# Side-chain replacements in a minibinder against an ABM domain-containing protein

The target was an ABM domain-containing protein.

Target sequence: MIVEYLRYSVPDDQQAAFIRDYQAAKEPLLHSPYAISFEIAQCSDEPTQFIIRIEWTSAEDHLKSFRASAEFREFFIHIRPYVGMIAEMRHYQPC

Starting binder sequence: SEEEARLRLMRRILIAIYFLGSEILYSGEEELKDGEERRLIARLVDEAAEVNYRENTPEAVRRFMEENRGDVRRVFRIFARVARAER

Structure prediction before any mutation:
């Protein structure tokens, strides 16, 4: 099991759509056998900042198996408009 | 600083290659001209994933950009072509 964090900087006028689109993306994401959990959170004192937390069964399952899946294609349709707003994306090992 | 901003831009390029390249490889291959384009995108996607998730140091990011400058330009031209075809 490994955790992915993605940090987004989302302009004020796109935040409602971003939240709505990511909530829609949750369904295909969690339908995948490789995604264990999903969370989206907005920074309390800097509203443009969002953090996405995804638990994956493994780094290889994320980077190879999920990426090649129908669930990735369905997930990506929803988040594609926001890819340019990603400021950071990394894997973290829980300790 | 100007150096930090440049690094930030390079990281965004690596992220874009990873996501947009993966979309094409796994759901848009018919938009590619030939197998050479596919192999180019597949290689850059795999290398970008390694930098993004396994070796995300300023040195690794700069090395990726220095070693792949021409290929990165070619891949973004492919991305633009595919985007136009899907309008």

All structures and binding effects here are model predictions, and experiments might show something different.

## Along the binder's first helix

We begin with R12->S and S27->E. Binder R12 had grazed target G84 and I86, while S27 rested against target R73. Computed binding stayed about level, so the starting design was kept. The new serine still brushed target I86 and the glutamate lay against target R73, suggesting that an opposite charge nearby need not bring a gain.

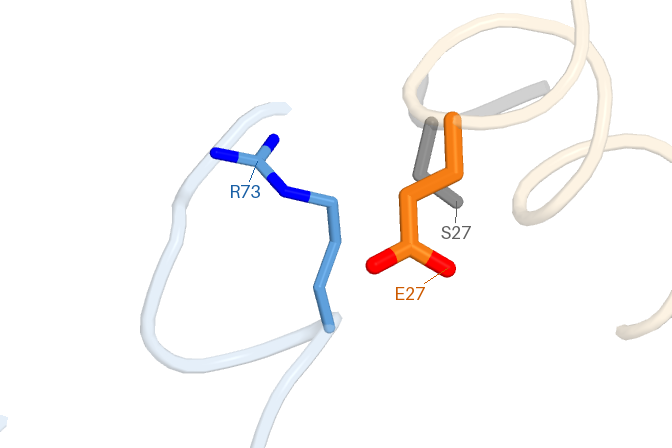
S27->E beside target R73, with the old side chain in gray, the new one in orange and the target in blue. In every panel, a dashed line is a polar contact in that particular model; the discussion ignores those that don't recur across predictions.

Next came Y18->R with Y26->G. Binder Y18 had contacted target L63, R67 and M89, and Y26 had met target R67 and A68. This variant came out behind the start in the prediction. Both new residues only skimmed the target, so lost packing was the likely cost, though neither replacement could be singled out.

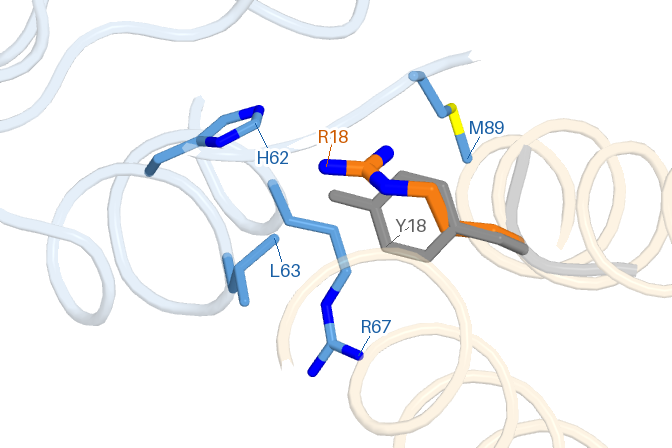
Y18->R with target H62, L63, R67 and M89.

Another variant paired F19->R with E23->R. Binder F19 had sat among target F72, F76, V83, I86 and M89, while E23 touched target F76 and formed a salt bridge with target R80. Computed binding went down sharply, and the model could not place the binder reliably. Positive charges in a hydrophobic patch and beside an arginine were plausible causes.

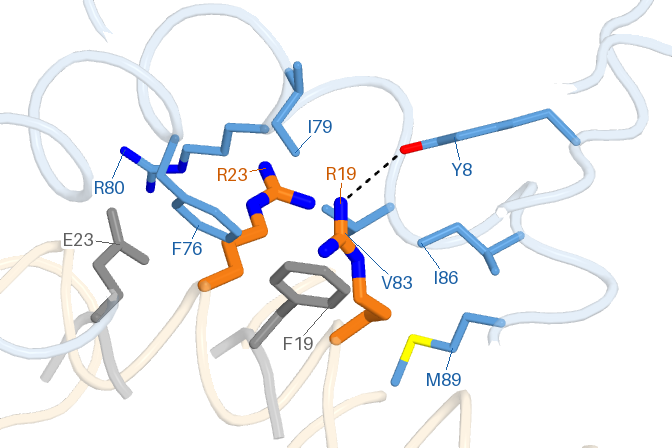
F19->R and E23->R with target residues including F76, R80, V83 and M89.

Y26->F removed the hydroxyl from the binder ring lying against target R67 and A68. The prediction hardly moved, and the start remained the best design so far. The phenylalanine leaned on target R73 instead, so the hydroxyl seemed dispensable.

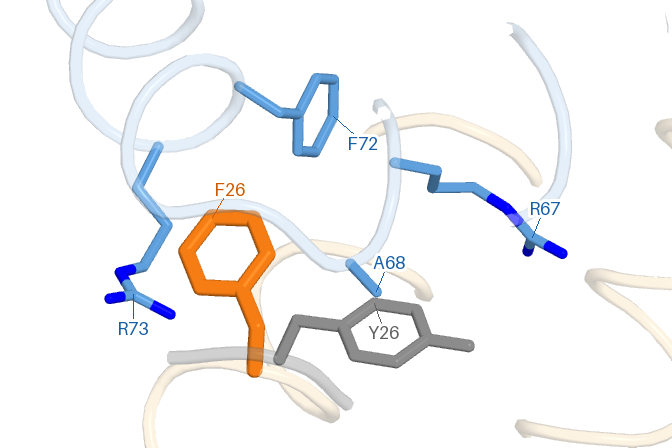
Y26->F with target R67, A68, F72 and R73.

## The target's hydrophobic patch and flanking arginines

D46->E was combined with E86->R. Binder D46, on the second helix, had formed a salt bridge with target R67, while E86, on the third, had no lasting contact. The pair was computed to be favorable and was carried forward. E46 kept the bridge, but R86 sat near the like charge of target R80, and binder E23 stopped packing against that arginine. These contacts did not readily explain the gain.

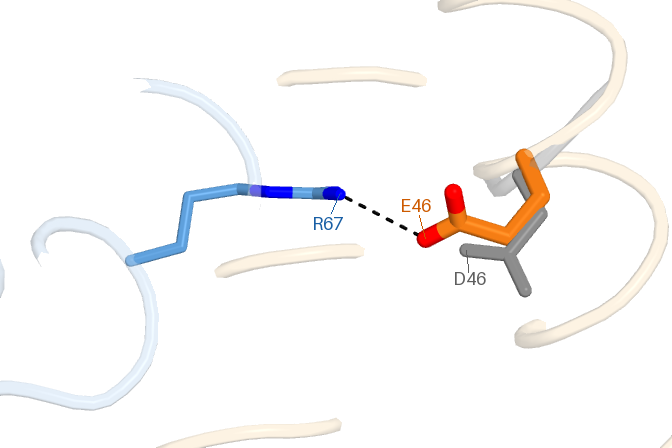
D46->E beside target R67.

On that background, F19->N and E46->I changed the binder's ring in the hydrophobic patch and its acidic partner for target R67. This variant was expected to be a much weaker binder. N19 hydrogen-bonded to target R67 but packed only against target F76 and V83. I46 made no steady contact, and binder S22 lost its hold on target R67 and F72. An underfilled patch probably contributed.

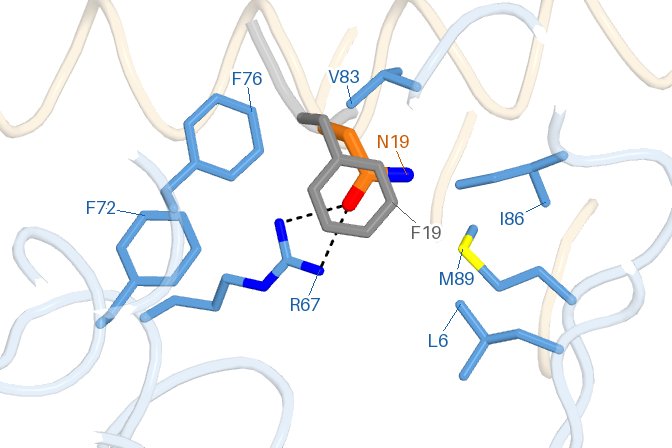
F19->N with target residues including R67, F72, F76 and V83.

Then came L20->E and N52->I, at binder positions touching target F76 and M89, respectively. The variant came out ahead in the prediction and became the best design so far. E20 stayed against target F76 and added a salt bridge to target R80, while I52 offered target M89 a nonpolar neighbor. Binder F19 also traded target I86 for I79. Either the charge pairing or the altered packing could have helped.

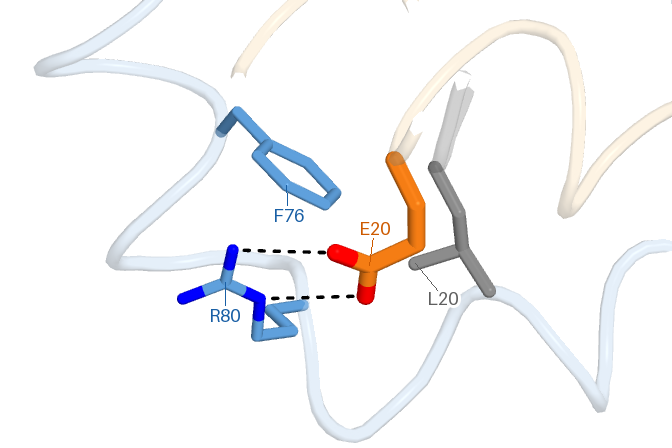
L20->E with target F76 and R80.

E20->V and S22->W replaced that glutamate and a small binder serine lying against target R67 and F72. By the model, the result was far less likely to bind. V20 lost the bridge and only grazed target F76. W22 kept the serine's partners, but binder Y18 left target L63 and binder E46 lost its bridge to target R67. The bulky ring may have displaced its neighbors, compounding the loss of charge.

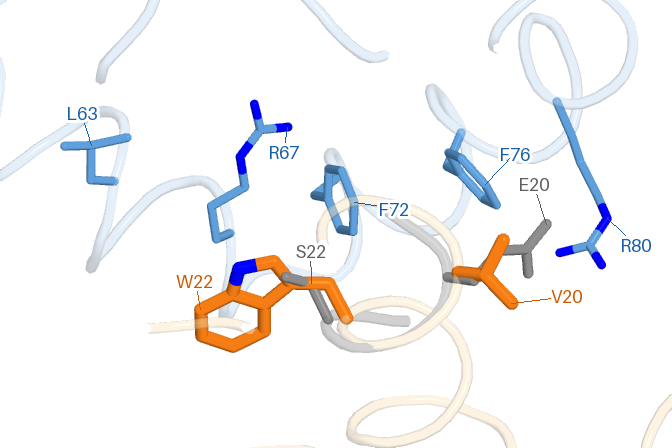
S22->W and E20->V with target L63, R67, F72, F76 and R80.

R12->V replaced a binder arginine that now hydrogen-bonded to the backbone of target G84. Computed binding was essentially unchanged, and R12 stayed. Valine made only glancing contact with target G84 and I86, suggesting that the hydrogen bond was worth little.

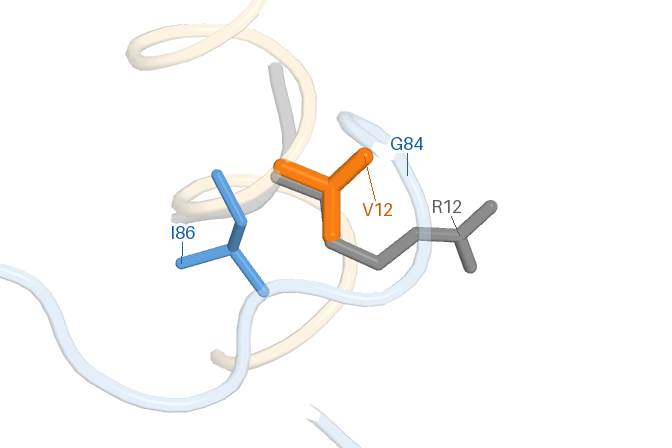
R12->V with target G84 and I86.

F19->W and E46->W followed. Binder F19 had been nestled among target F72, F76, I79, V83 and M89, with E46 bridging to target R67. The pair was computed to be strongly unfavorable. W19 additionally reached target F75 and I86, while W46 scarcely met target R67 and binder E20 slipped off target F76. The larger ring may have strained the fit despite its wider reach, although its effect was not isolated.

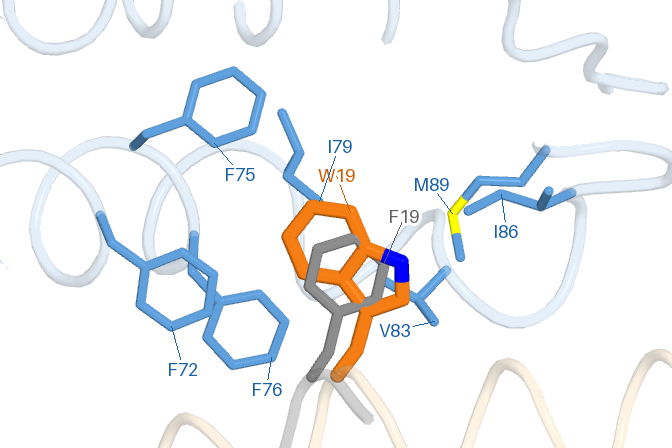
F19->W with target F72, F75, F76, I79, V83, I86 and M89.

## Around the target's strands

I15->Q put a polar side chain where binder isoleucine had touched target I86 and M89. The prediction was about even, and I15 was retained. Glutamine kept both partners, and binder N56 gained packing and a backbone hydrogen bond with target R90. This position apparently did not require a strictly hydrophobic residue.

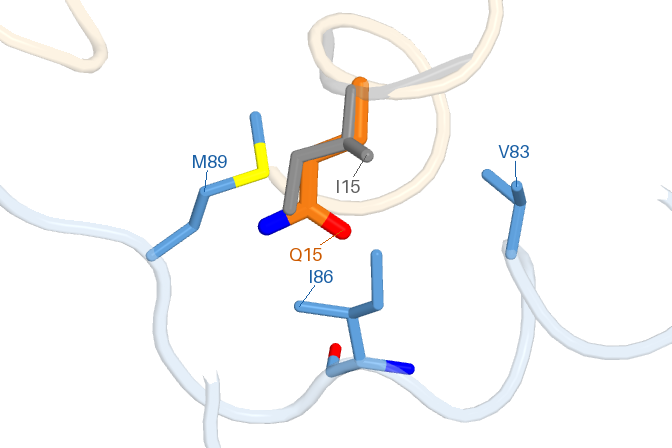
I15->Q with target V83, I86 and M89.

E46->Q and I52->Q altered the binder's salt bridge to target R67 and its packing against target M89. Computed binding held roughly steady, and neither replacement was adopted. Q46 only brushed target R67, while Q52 still packed against target M89 and hydrogen-bonded to its backbone. Either the bridge mattered little or the new contacts made up for it.

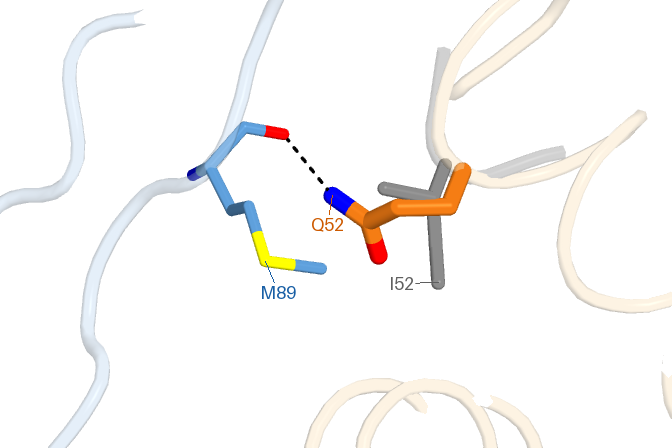
I52->Q beside target M89.

The next variant joined E46->D to Y53->T. Binder E46 had paired with target R67, while Y53 hydrogen-bonded to target E4 and lay against target E4, H62, L63, M89, R90 and H91. It came out far behind in the prediction. D46 bridged to target K64 and R67, but T53 reached only target H91. Since aspartate had already served in the starting design, losing the tyrosine was probably the larger cost.

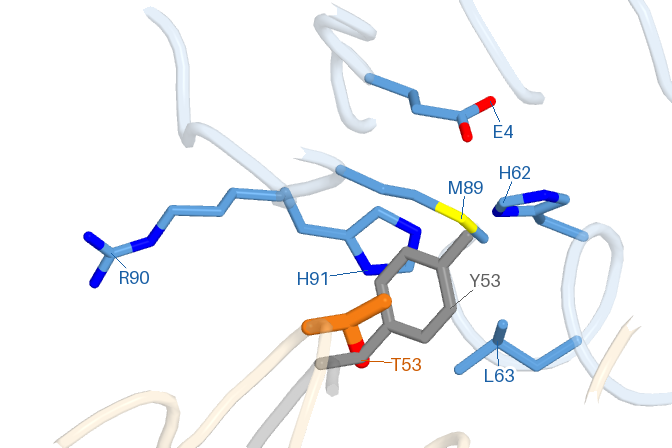
Y53->T with target E4, H62, L63, M89, R90 and H91.

## Edges and center of the first helix's binding face

Y26->V shortened a binder residue that had rested on target R67 and A68 and made a backbone hydrogen bond with target R73. Computed binding went up, making this the best design so far. V26 packed against target A68 and R73. That arginine gained a salt bridge from binder E23 and a hydrogen bond from binder S27, while binder V45 met target R67. A compact side chain may have let these neighbors settle in a way that tyrosine and phenylalanine did not.

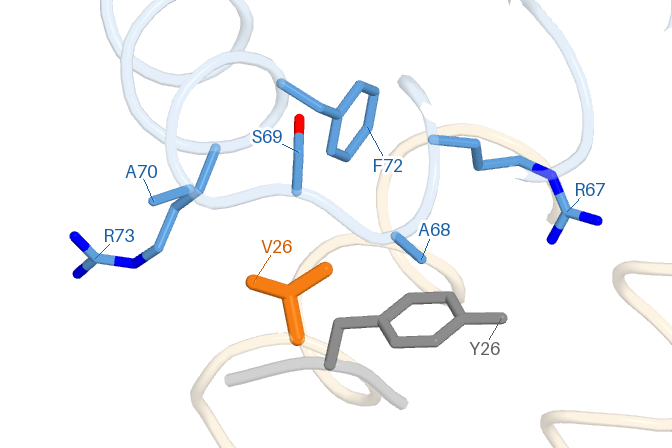
Y26->V with target residues including R67, A68, F72 and R73.

With V26 in place, R12->M again replaced the binder's hydrogen-bond donor to the backbone of target G84. The replacement was computed to be about neutral and was not kept. Methionine packed against target G84 instead. Together with serine and valine, it pointed to a tolerant position.

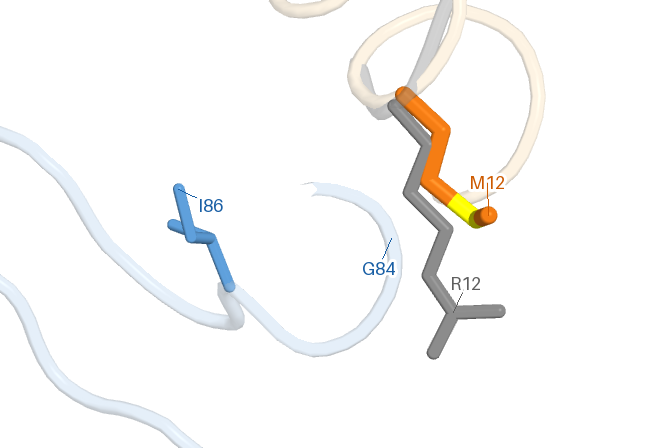
R12->M with target G84 and I86.

Y18->R was then paired with E23->A. Binder Y18 had lain against target L63, R67 and M89, while E23 touched target F76 and bridged to target R73 and R80. The model made this variant much less likely to bind. R18 pressed against the like charge of target R67, A23 kept only target F76, and binder S27 lost its hydrogen bond to target R73. Lost packing and poorer charge matching probably both contributed.

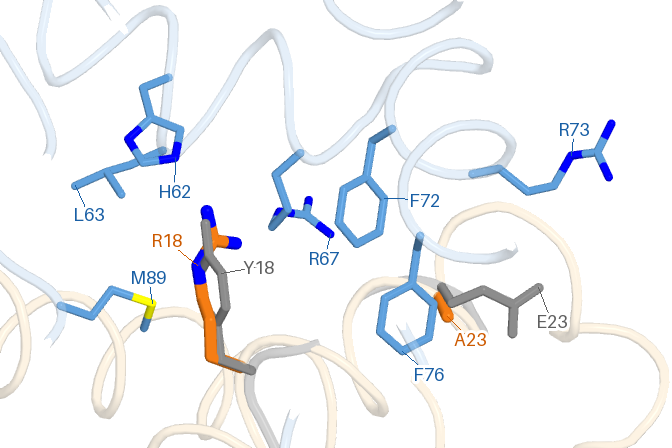
Y18->R and E23->A with target residues including L63, R67, R73, F76 and M89.

I15->V and F19->G trimmed the binder isoleucine touching target I86 and M89 and removed the ring among target F72, F76, I79, V83 and M89. Computed binding went down steeply. No dependable bound arrangement emerged, so there were no new contacts to interpret. An emptied hydrophobic patch was a likely cause, and glycine may also have loosened the helix.

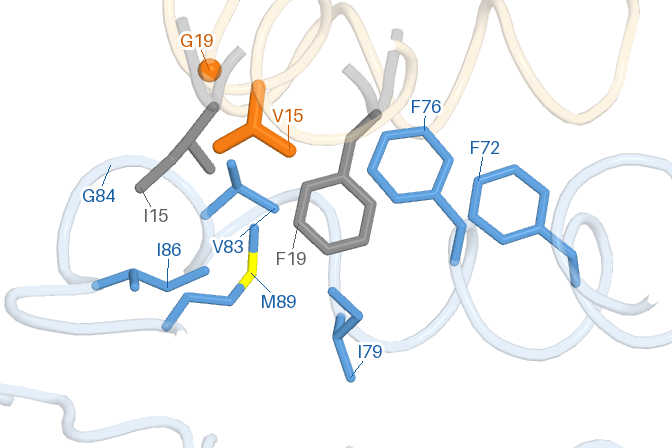
F19->G and I15->V laid onto the earlier design's pose, with target residues including F72, F76, V83, I86 and M89.

## What this target wants from a binder

The best design overall carried L20->E, Y26->V, D46->E, N52->I and E86->R, and it came out far ahead of the start in the prediction, with a confidently modelled interface.

Final binder sequence: SEEEARLRLMRRILIAIYFEGSEILVSGEEELKDGEERRLIARLVEEAAEVIYRENTPEAVRRFMEENRGDVRRVFRIFARVARARR

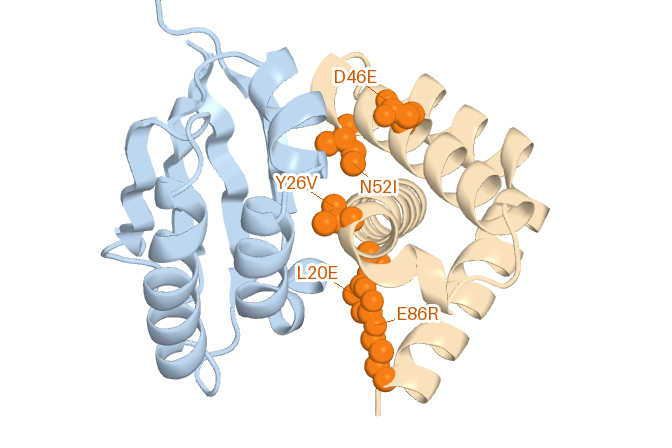
The whole final complex, with the target in pale blue, the binder in pale orange and side chains that differ from the start as orange spheres.

The predictions favor an interface built on aromatic binder residues: F19 in the target patch of F72, F76, I79, V83 and M89, Y18 against target L63, R67 and M89, and Y53 reaching target E4, H62, L63 and M89 through H91. Every variant that replaced one of these fell behind, although each also carried another replacement.

Around that core, the predictions favor glutamates at binder positions 20 and 23, facing target R80 and, from position 23, target R73. They also favor a small residue at binder position 22 and a compact nonpolar one at 26, where valine was the only replacement to bring a gain alone. An acid at binder position 46 suits target R67, and isoleucine at 52 suits target M89, though glutamines at both did about as well. Binder position 12 is permissive, and 15 accepts glutamine.

By the model, the things to avoid are positive charge at binder positions 18, 19 and 23, a much smaller or larger residue at 19, bulk at 22 and a short side chain at 53.